Nanobody design against a DUF1491 family protein

The target was a DUF1491 family protein from Hyphomicrobiales.

Target sequence: MRLKSSIFVSALIRKLGNEGAFCCVLNKGAEEAGAIFVCHNKSRDNNDFYGPVSQSLLPEHHQHDRYFELLNTAQSDAEISQCIEKQKRFDPDIWVVEIETSASLTDINIISHEE

Starting nanobody, numbered sequentially along the chain: EVQLLESGGGLVQAGDSLRLSCAASGRTSSIYAMGWFRQAPGKEREFVAAIQWDDDDTYYADSVKGRFTISRDNAKNTVYLQMNSLKPEDTAIYYCAARASGPGSSGRRRGGKTYWGQGTQVTVSS

The two are predicted to dock like this:
């Protein structure tokens, strides 16, 4: 069983906070099943944007985990705002979590598609 | 820019309570979250609690949940950390932090910048 979206986000904020990152919710989504997007603010005007990977696309033994994929990289602060607004127009009930750190994101599972 | 000033730290005995305050000044209308971190000697800074500005949602580290309460006074741009049932393990410098739109932003929404206070010492003796 997959964690409720609100619980996943809360756990992420606590876990990353214990590593020194101050994570914030930029858009509060549906508590149980709202899609979760991540804005990784690596430095001023350097943002990566991640979205959820469908459970049906995951290996069978990983279907209960949440996985993310890179949607946009090297976005300016203005561009990342546009990425977020585009997703909100599709679904206003999404979660958007902001993570400010120069470190790699090791606390979320990221699937790398071929480049 | 945002400036943060902590107060309320001190020396107490295990089991006592303290209340920390953090007053924000400057571009306070740009703040969208505030929180507390702490750093004990020889350890990395760690998360304690946070509060979101738009809905007052709160988040706590597991080590303080049930004992600490974060709150705010929007009229004063001030956040508080009520610390109950203090333990020697809570001894640390406590830092206030705020997430706010950074200076020099265009007129568009952008990711925030973290502002830090100078810290206030809390010492809990056994």
């Amino acid at each position: 069983m997959r964690l409720k979206s609100s619980i996943f986000v809360s756990a992420l904020i606590r876990k990353l906070g214990n590593e020194g990152a101050f994570c914030c919710v930029l858009n509060k989504g549906a508590e149980e099943a709202g899609a979760i997007f991540v804005c990784h603010n690596k430095s001023r005007d350097n943002n990566d944007f991640y979205g959820p990977v469908s459970q049906s696309l995951l290996p069978e033994h990983h279907q209960h985990d949440r996985y993310f994929e890179l949607l946009n990289t090297a976005q300016s602060d203005a561009e990342i705002s546009q990425c977020i607004e585009k997703q909100k127009r599709f679904d206003p009930d999404i979660w958007v979590v902001e993570i400010e750190t120069s470190a790699s994101l090791t606390d979320i599972n990221i699937i790398s598609h071929e480049e | 820019e945002v400036q943060l000033l902590e107060s309320g730290g001190g020396l107490v005995q295990a089991g006592d309570s303290l209340r920390l305050s953090c007053a924000a000044s400057g571009r306070t209308s740009s703040i969208y979250a505030m929180g507390w971190f702490r750093q004990a000697p020889g350890k990395e800074r760690e998360f304690v609690a946070a509060i979101q500005w738009d809905d007052d949602d709160t988040y706590y580290a597991d080590s303080v949940k049930g004992r600490f309460t974060i709150s705010r006074d929007n009229a004063k741009n001030t956040v508080y950390l009520q610390m109950n049932s203090l333990k020697p393990e809570d001894t640390a410098i406590y830092y206030c932090a705020a997430r706010a739109s950074g200076p020099g932003s265009s007129g568009r929404r952008r990711g925030g910048k973290t502002y830090w206070g100078q810290g206030t010492q809390v010492t809990v003796s056994s």

All structures here were computed, and every change in binding is a prediction, not a measurement.

The first step, Y59T+A97G+G112R, was predicted to underperform its parent, the starting design. In CDR2, Tyr59 had rested on Ser10 and Ile13 of a target helix, whereas threonine touched Ile13 and Arg14. In CDR3, Gly97 largely let go of the target's Phe22. Arg112 gained a salt bridge to the target's Glu98 and hydrogen bonds to Asn47 and Asp77, but the lost packing may have outweighed them. The parent was kept.

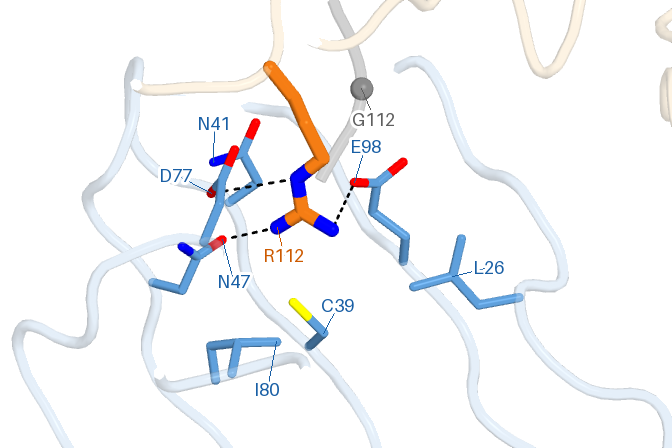
G112R near target Asn47, Asp77 and Glu98, with the old side chain gray, the new one orange and target residues blue, as in all the close-ups. The close-ups each come from a single predicted structure, whose polar contacts are dashed; the text counts only contacts that most of the models share.

When A33E+G111D+G112R was introduced, predicted binding weakened sharply, and the complex could not be modelled reliably. Ala33 in CDR1 had sat against the target's Cys24, and the two CDR3 glycines had lightly brushed a patch including Asp77 and Glu98. Crowding or repulsion from the new acids is plausible, but no single swap could be blamed.

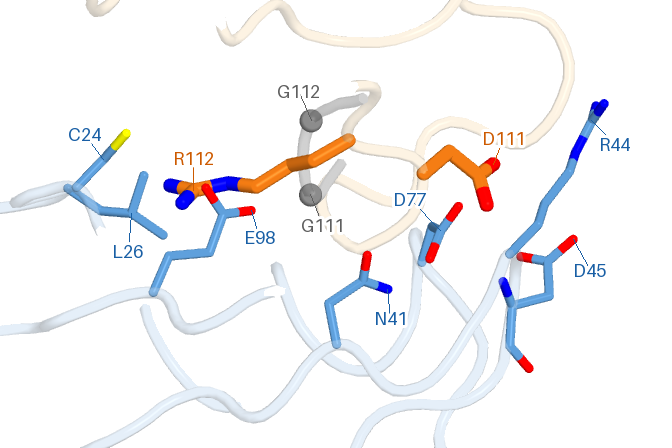
G112R and G111D laid onto the earlier pose, near target Asn41, Asp77 and Glu98.

Computed against the parent, Q52M was positive for binding. Gln52 in CDR2 had touched the target's Val25 and hydrogen-bonded to its backbone. Methionine gave up that bond but lay against both Cys24 and Val25, suggesting that a flexible, nonpolar chain suited this stretch of strand better than an amide. This design became the parent.

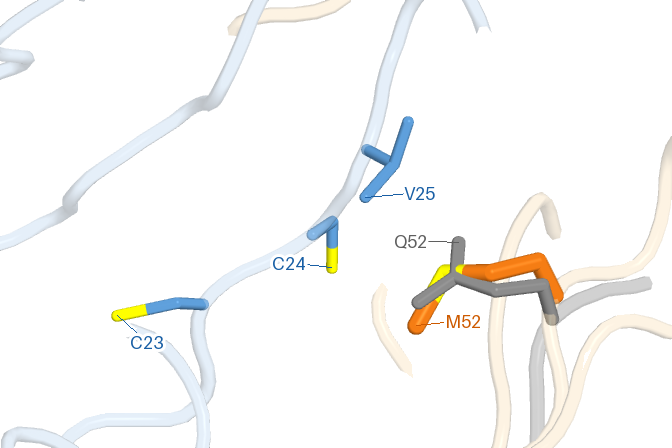
Q52M beside target Cys23, Cys24 and Val25.

T114F fell far below the new parent in the prediction. Thr114 in CDR3 had hydrogen-bonded to Glu100 on a target strand, and with phenylalanine no dependable binding mode emerged. The ring could not supply that bond and may also have been too bulky for the site.

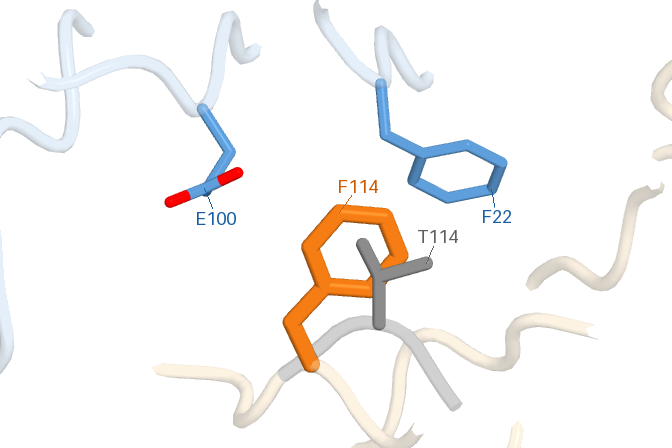
T114F beside target Phe22 and Glu100.

With M52Y in the parent, predicted binding was greatly weakened. Tyrosine kept methionine's contacts with the target's Cys24 and Val25 and even added a hydrogen bond to the Cys23 backbone, while the binder's Tyr32 lost its packing against Glu98. The rigid ring may have disturbed the neighboring loop, though the contacts hardly explain so large a drop. Met52 stayed.

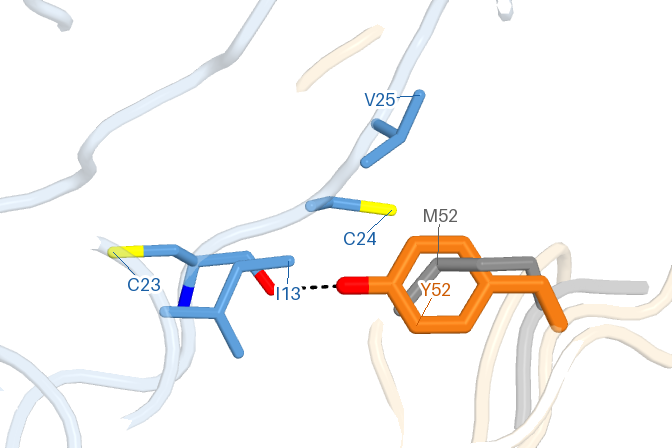
M52Y among target Ile13, Cys23, Cys24 and Val25.

The computed effect of R109F+G112F+T114I, all in CDR3, was strongly negative, with no credible complex to inspect. In the parent, Arg109 lay against the target's Asp77, Gly112 skimmed Asn41 and Glu98, and Thr114 bonded to Glu100. Three hydrophobic side chains were probably a poor match for this polar, acidic surface, although their separate effects were unresolved.

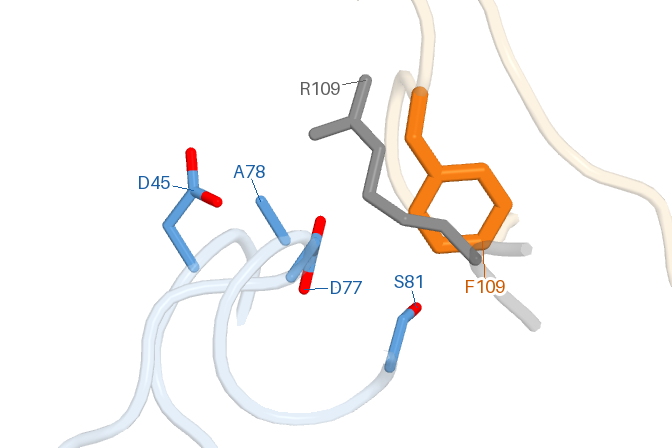
R109F laid onto the earlier pose, near target Asp77, Ala78 and Ser81.

D55N matched the parent in predicted binding. Asp55 in CDR2 only grazed Lys28 in a target loop, and asparagine did the same. The charge apparently contributed little at that distance, and the swap was not carried forward.

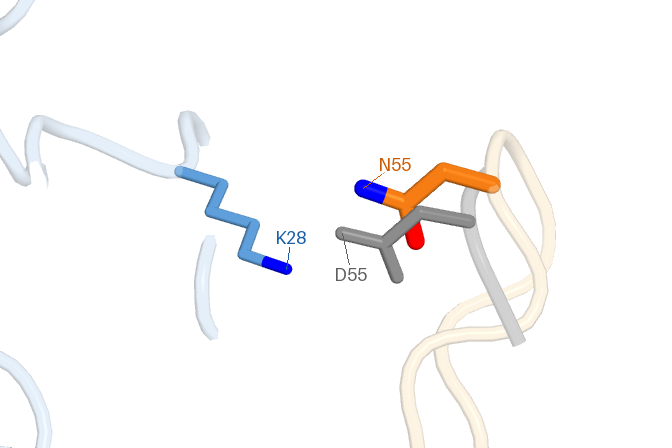
D55N near target Lys28.

Introducing Y32D+D55L+R110Y left predicted binding essentially unchanged. In CDR1, Tyr32 had covered the target's Cys24, Leu26 and Glu98 and hydrogen-bonded to the last, while aspartate retained only Cys24. Leu55, however, reached Val25. In CDR3, Tyr110 kept arginine's contact with Leu26, extended to Ser81 and Ile84, and hydrogen-bonded to Glu85. Gains and losses may have cancelled, and the parent remained.

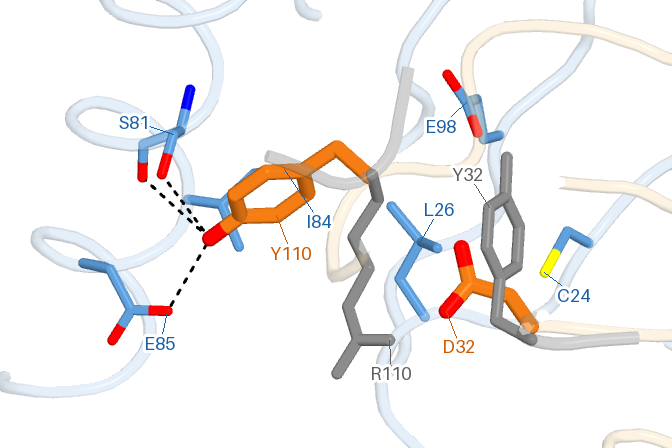
R110Y and Y32D with target Cys24, Leu26, Ser81, Ile84, Glu85 and Glu98.

Against the parent, R99M was computed to be highly unfavorable. Arg99 in CDR3 had lain across the target's Phe22, Cys24 and Glu100 while forming salt bridges to Glu98 and Glu100. Methionine preserved the packing but lost the bridges, and the binder's Tyr32 stopped packing against Glu98. Since a chain of similar reach was not enough, the positive charge was probably what mattered.

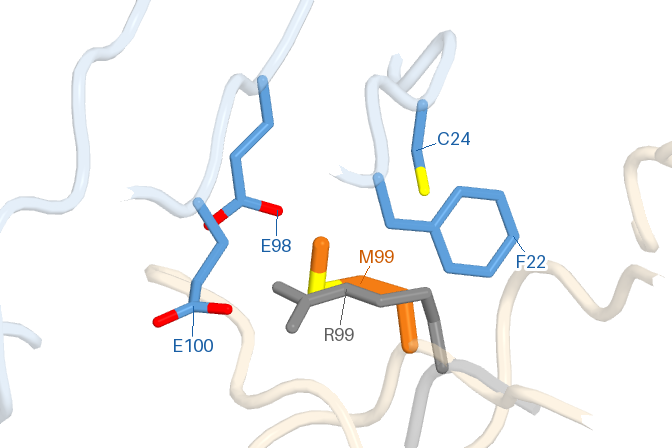
R99M with target Phe22, Cys24, Glu98 and Glu100.

A50G+D57S+G111T was predicted to do worse than the parent. In CDR2, Gly50 lost alanine's contact with the target's Phe22, and Ser57 lost aspartate's salt bridge to Lys28, although the binder's Asp55 picked up that lysine. Thr111 traded a backbone bond to Glu98 for hydrogen bonds to Asn41 and Asp77. Framework packing on the target's Gly17 and Arg14 also slipped, so the new bonds may not have offset a looser fit elsewhere.

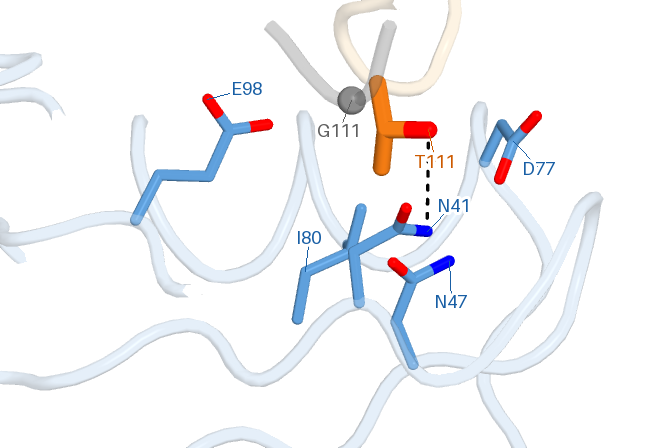
G111T near target Asn41, Asp77 and Glu98.

When R109L went into the parent, predicted binding hardly moved. Arginine had leaned on the target's Asp77, whereas leucine touched Ser81 along the same helix and bonded to it through the backbone. The binder's Arg110 left Leu26, and Gly111 lost its bond to Glu98. This part of CDR3 seemed able to trade contacts at little cost, and the swap was not retained.

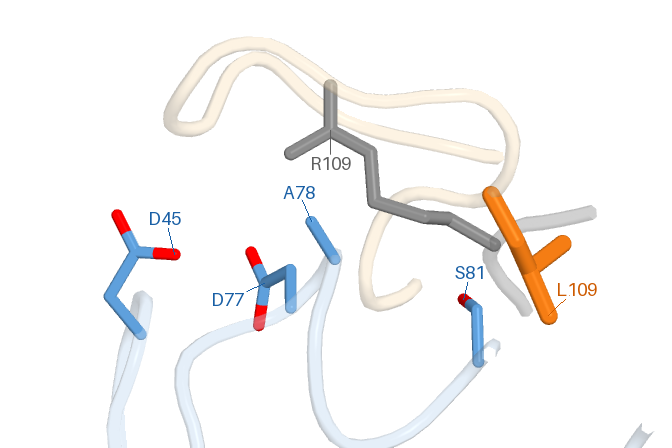
R109L near target Asp77, Ala78 and Ser81.

The calculation for Y32R+G35T+R109F came out negative for binding. Arg32 only just reached the target's Cys24, giving up tyrosine's hold on Leu26 and Glu98. Thr35 in CDR1 made firmer contact with Phe22 than glycine had, but the binder's Ala50 lost that ring. Phe109 moved from Asp77 to Ile84, Glu85 and Lys88. Losing Tyr32 may have contributed, though its replacement had been tolerated alongside other swaps.

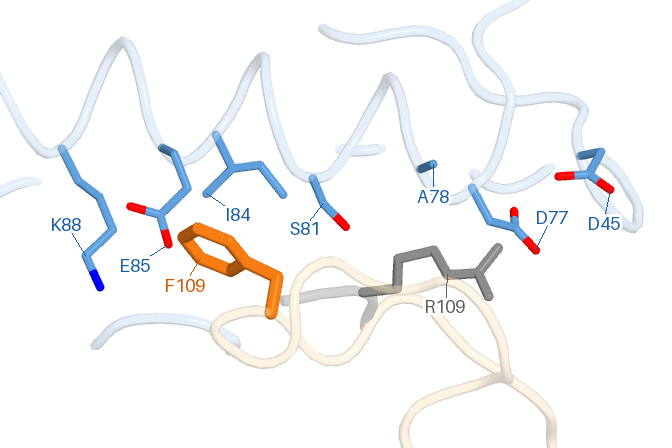
R109F with target Asp77, Ser81, Ile84, Glu85 and Lys88.

M52L+D55R+R110K ranked far beneath the parent in the prediction and gave no trustworthy arrangement of the two proteins. Branched leucine might have fitted the target's Cys24 and Val25 less well than methionine, and Arg55 would have brought positive charge near Lys28. Lys110 kept the charge of an arginine that had touched Leu26. The cause remained unassigned.

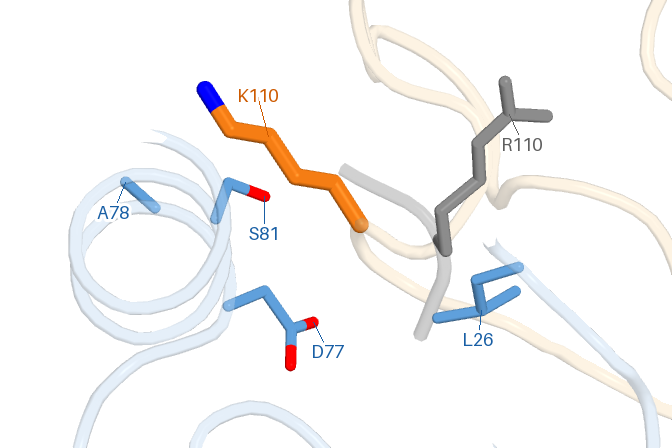
R110K laid onto the earlier pose, near target Leu26, Asp77 and Ser81.

Once A50S+R108Q+G112A was introduced, predicted binding improved. Ser50 touched the target's Phe22 more lightly than alanine had. In CDR3, Gln108 rested against Ser81 where arginine had made a backbone hydrogen bond, and Ala112 gained a backbone bond to Asp77. The binder's Arg109 now formed a salt bridge to Glu98 and a hydrogen bond to Asn47, while Arg99 gained a bond to Asn41 and lost its bridge to Glu100. The loop seemed to have settled more favorably, though no one swap could be credited. All three passed into the new parent.

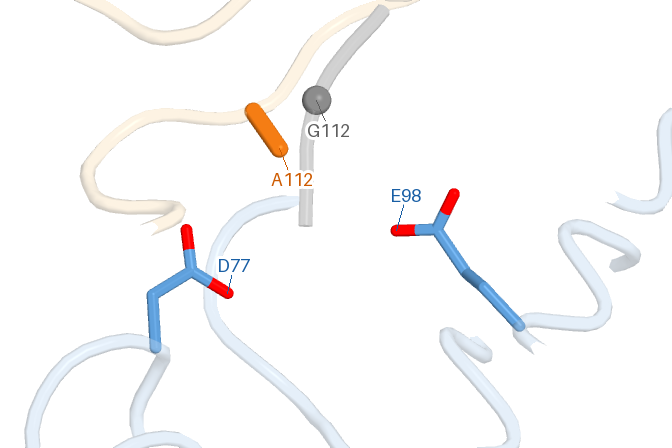
G112A near target Asp77 and Glu98.

Computed against this parent, Y59T was strongly negative for binding. Tyrosine had spanned the target's Ser10, Ile13 and Val25, linking helix and strand, but threonine reached only Ile13. Phe47 in the binder's framework also lost Ile13 and Arg14. The large ring probably helped seat this whole side of the nanobody, and its removal may also have hurt the first step.

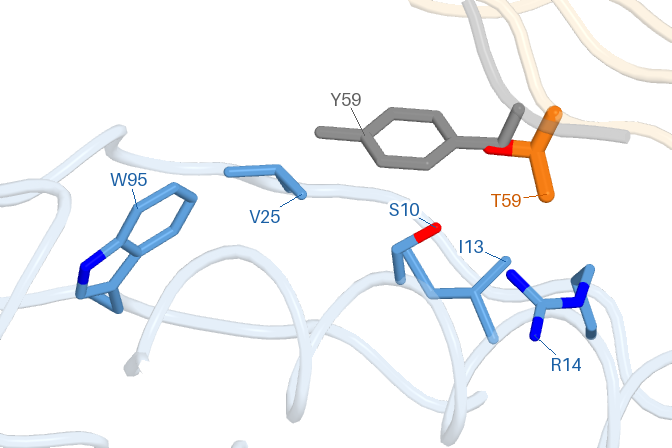
Y59T with target Ser10, Ile13, Arg14, Val25 and Trp95.

G111L was predicted to perform about as well as the parent. Leucine retained glycine's backbone hydrogen bond to the target's Asp77 and added contact with Asp45, while the binder's Arg109 lost its bond to Asn47. There seemed to be room for a side chain but no net reward, so Gly111 stayed.

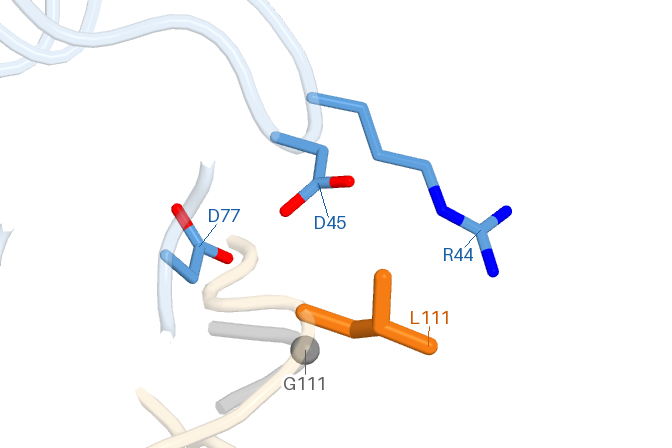
G111L near target Arg44, Asp45 and Asp77.

With R110I introduced, predicted binding was much the same. Arg110 by now made only glancing contact with the target's Asp77 and Ala78, and isoleucine sat more closely against both. Neither the charge nor the added packing appeared to matter much, and the swap was set aside.

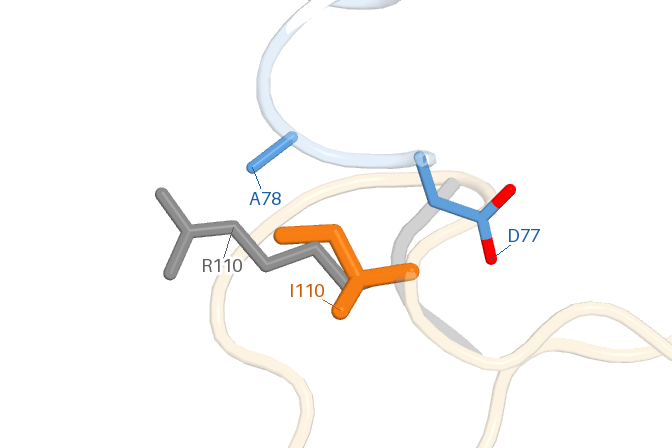
R110I beside target Asp77 and Ala78.

The computed outcome of Y32A+M52W+A97D was a large loss, with no convincing model of the complex. Ala32 removed the ring that had covered the target's Cys24, Leu26 and Glu98. Trp52 brought great bulk to the site beside Val25, and Asp97 put a charge where alanine had met Phe22. Any of these could have done the damage.

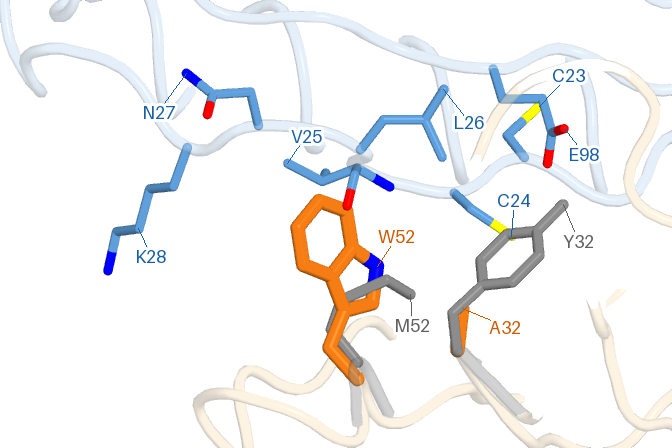
M52W and Y32A laid onto the earlier pose, along target Cys23 to Lys28 and near Glu98.

The best design overall carried A50S+Q52M+R108Q+G112A. It was predicted to bind better than the starting nanobody, and its interface was modelled with confidence.

Final sequence: EVQLLESGGGLVQAGDSLRLSCAASGRTSSIYAMGWFRQAPGKEREFVASIMWDDDDTYYADSVKGRFTISRDNAKNTVYLQMNSLKPEDTAIYYCAARASGPGSSGQRRGAKTYWGQGTQVTVSS

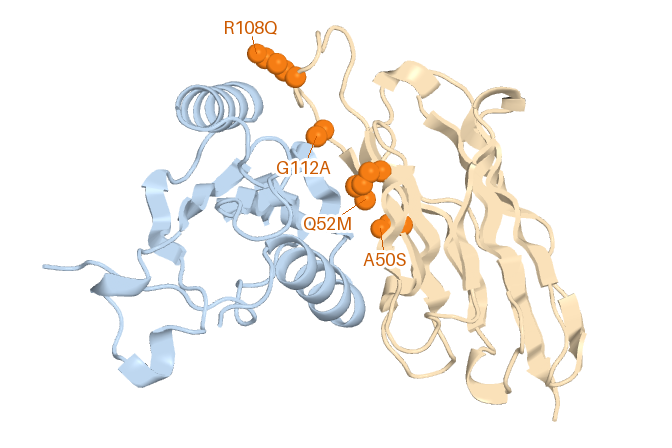
The whole final complex, with the target pale blue, the binder pale orange and the side chains that differ from the start as orange spheres.

Taken together, the predictions favored nonpolar cover for the target strand from Phe22 to Leu26. Flexible Met52 was preferred there over glutamine or tyrosine, with small alanines at binder positions 33 and 97 and Tyr32 lying across Cys24 and Leu26. On the helix bearing Ser10 and Ile13, they favored the aromatic reach of Tyr59, alongside the framework's Phe47.

At the target's acidic patch, the models favored positive charge and hydrogen bonding. Arg99 paired with Glu98 had the clearest support, and threonine was much preferred to phenylalanine at binder position 114. The best design also set Arg109 against Asp77 and Glu98 and bonded its CDR3 backbone to Asp77. At the edges, the binder's Asp57 and Asp62 paired with the target's Lys28 and Arg14, though neither was tested alone.

Binder positions 55, 110 and 111 tolerated single swaps without predicted gain, as did 109 before the loop's contacts rearranged. The clearest things to avoid, by these predictions, were a bulky ring at 52 or 114, a neutral chain at 99 and a short one at 59. Extra hydrogen bonds were no sure sign of progress when the surrounding packing was lost.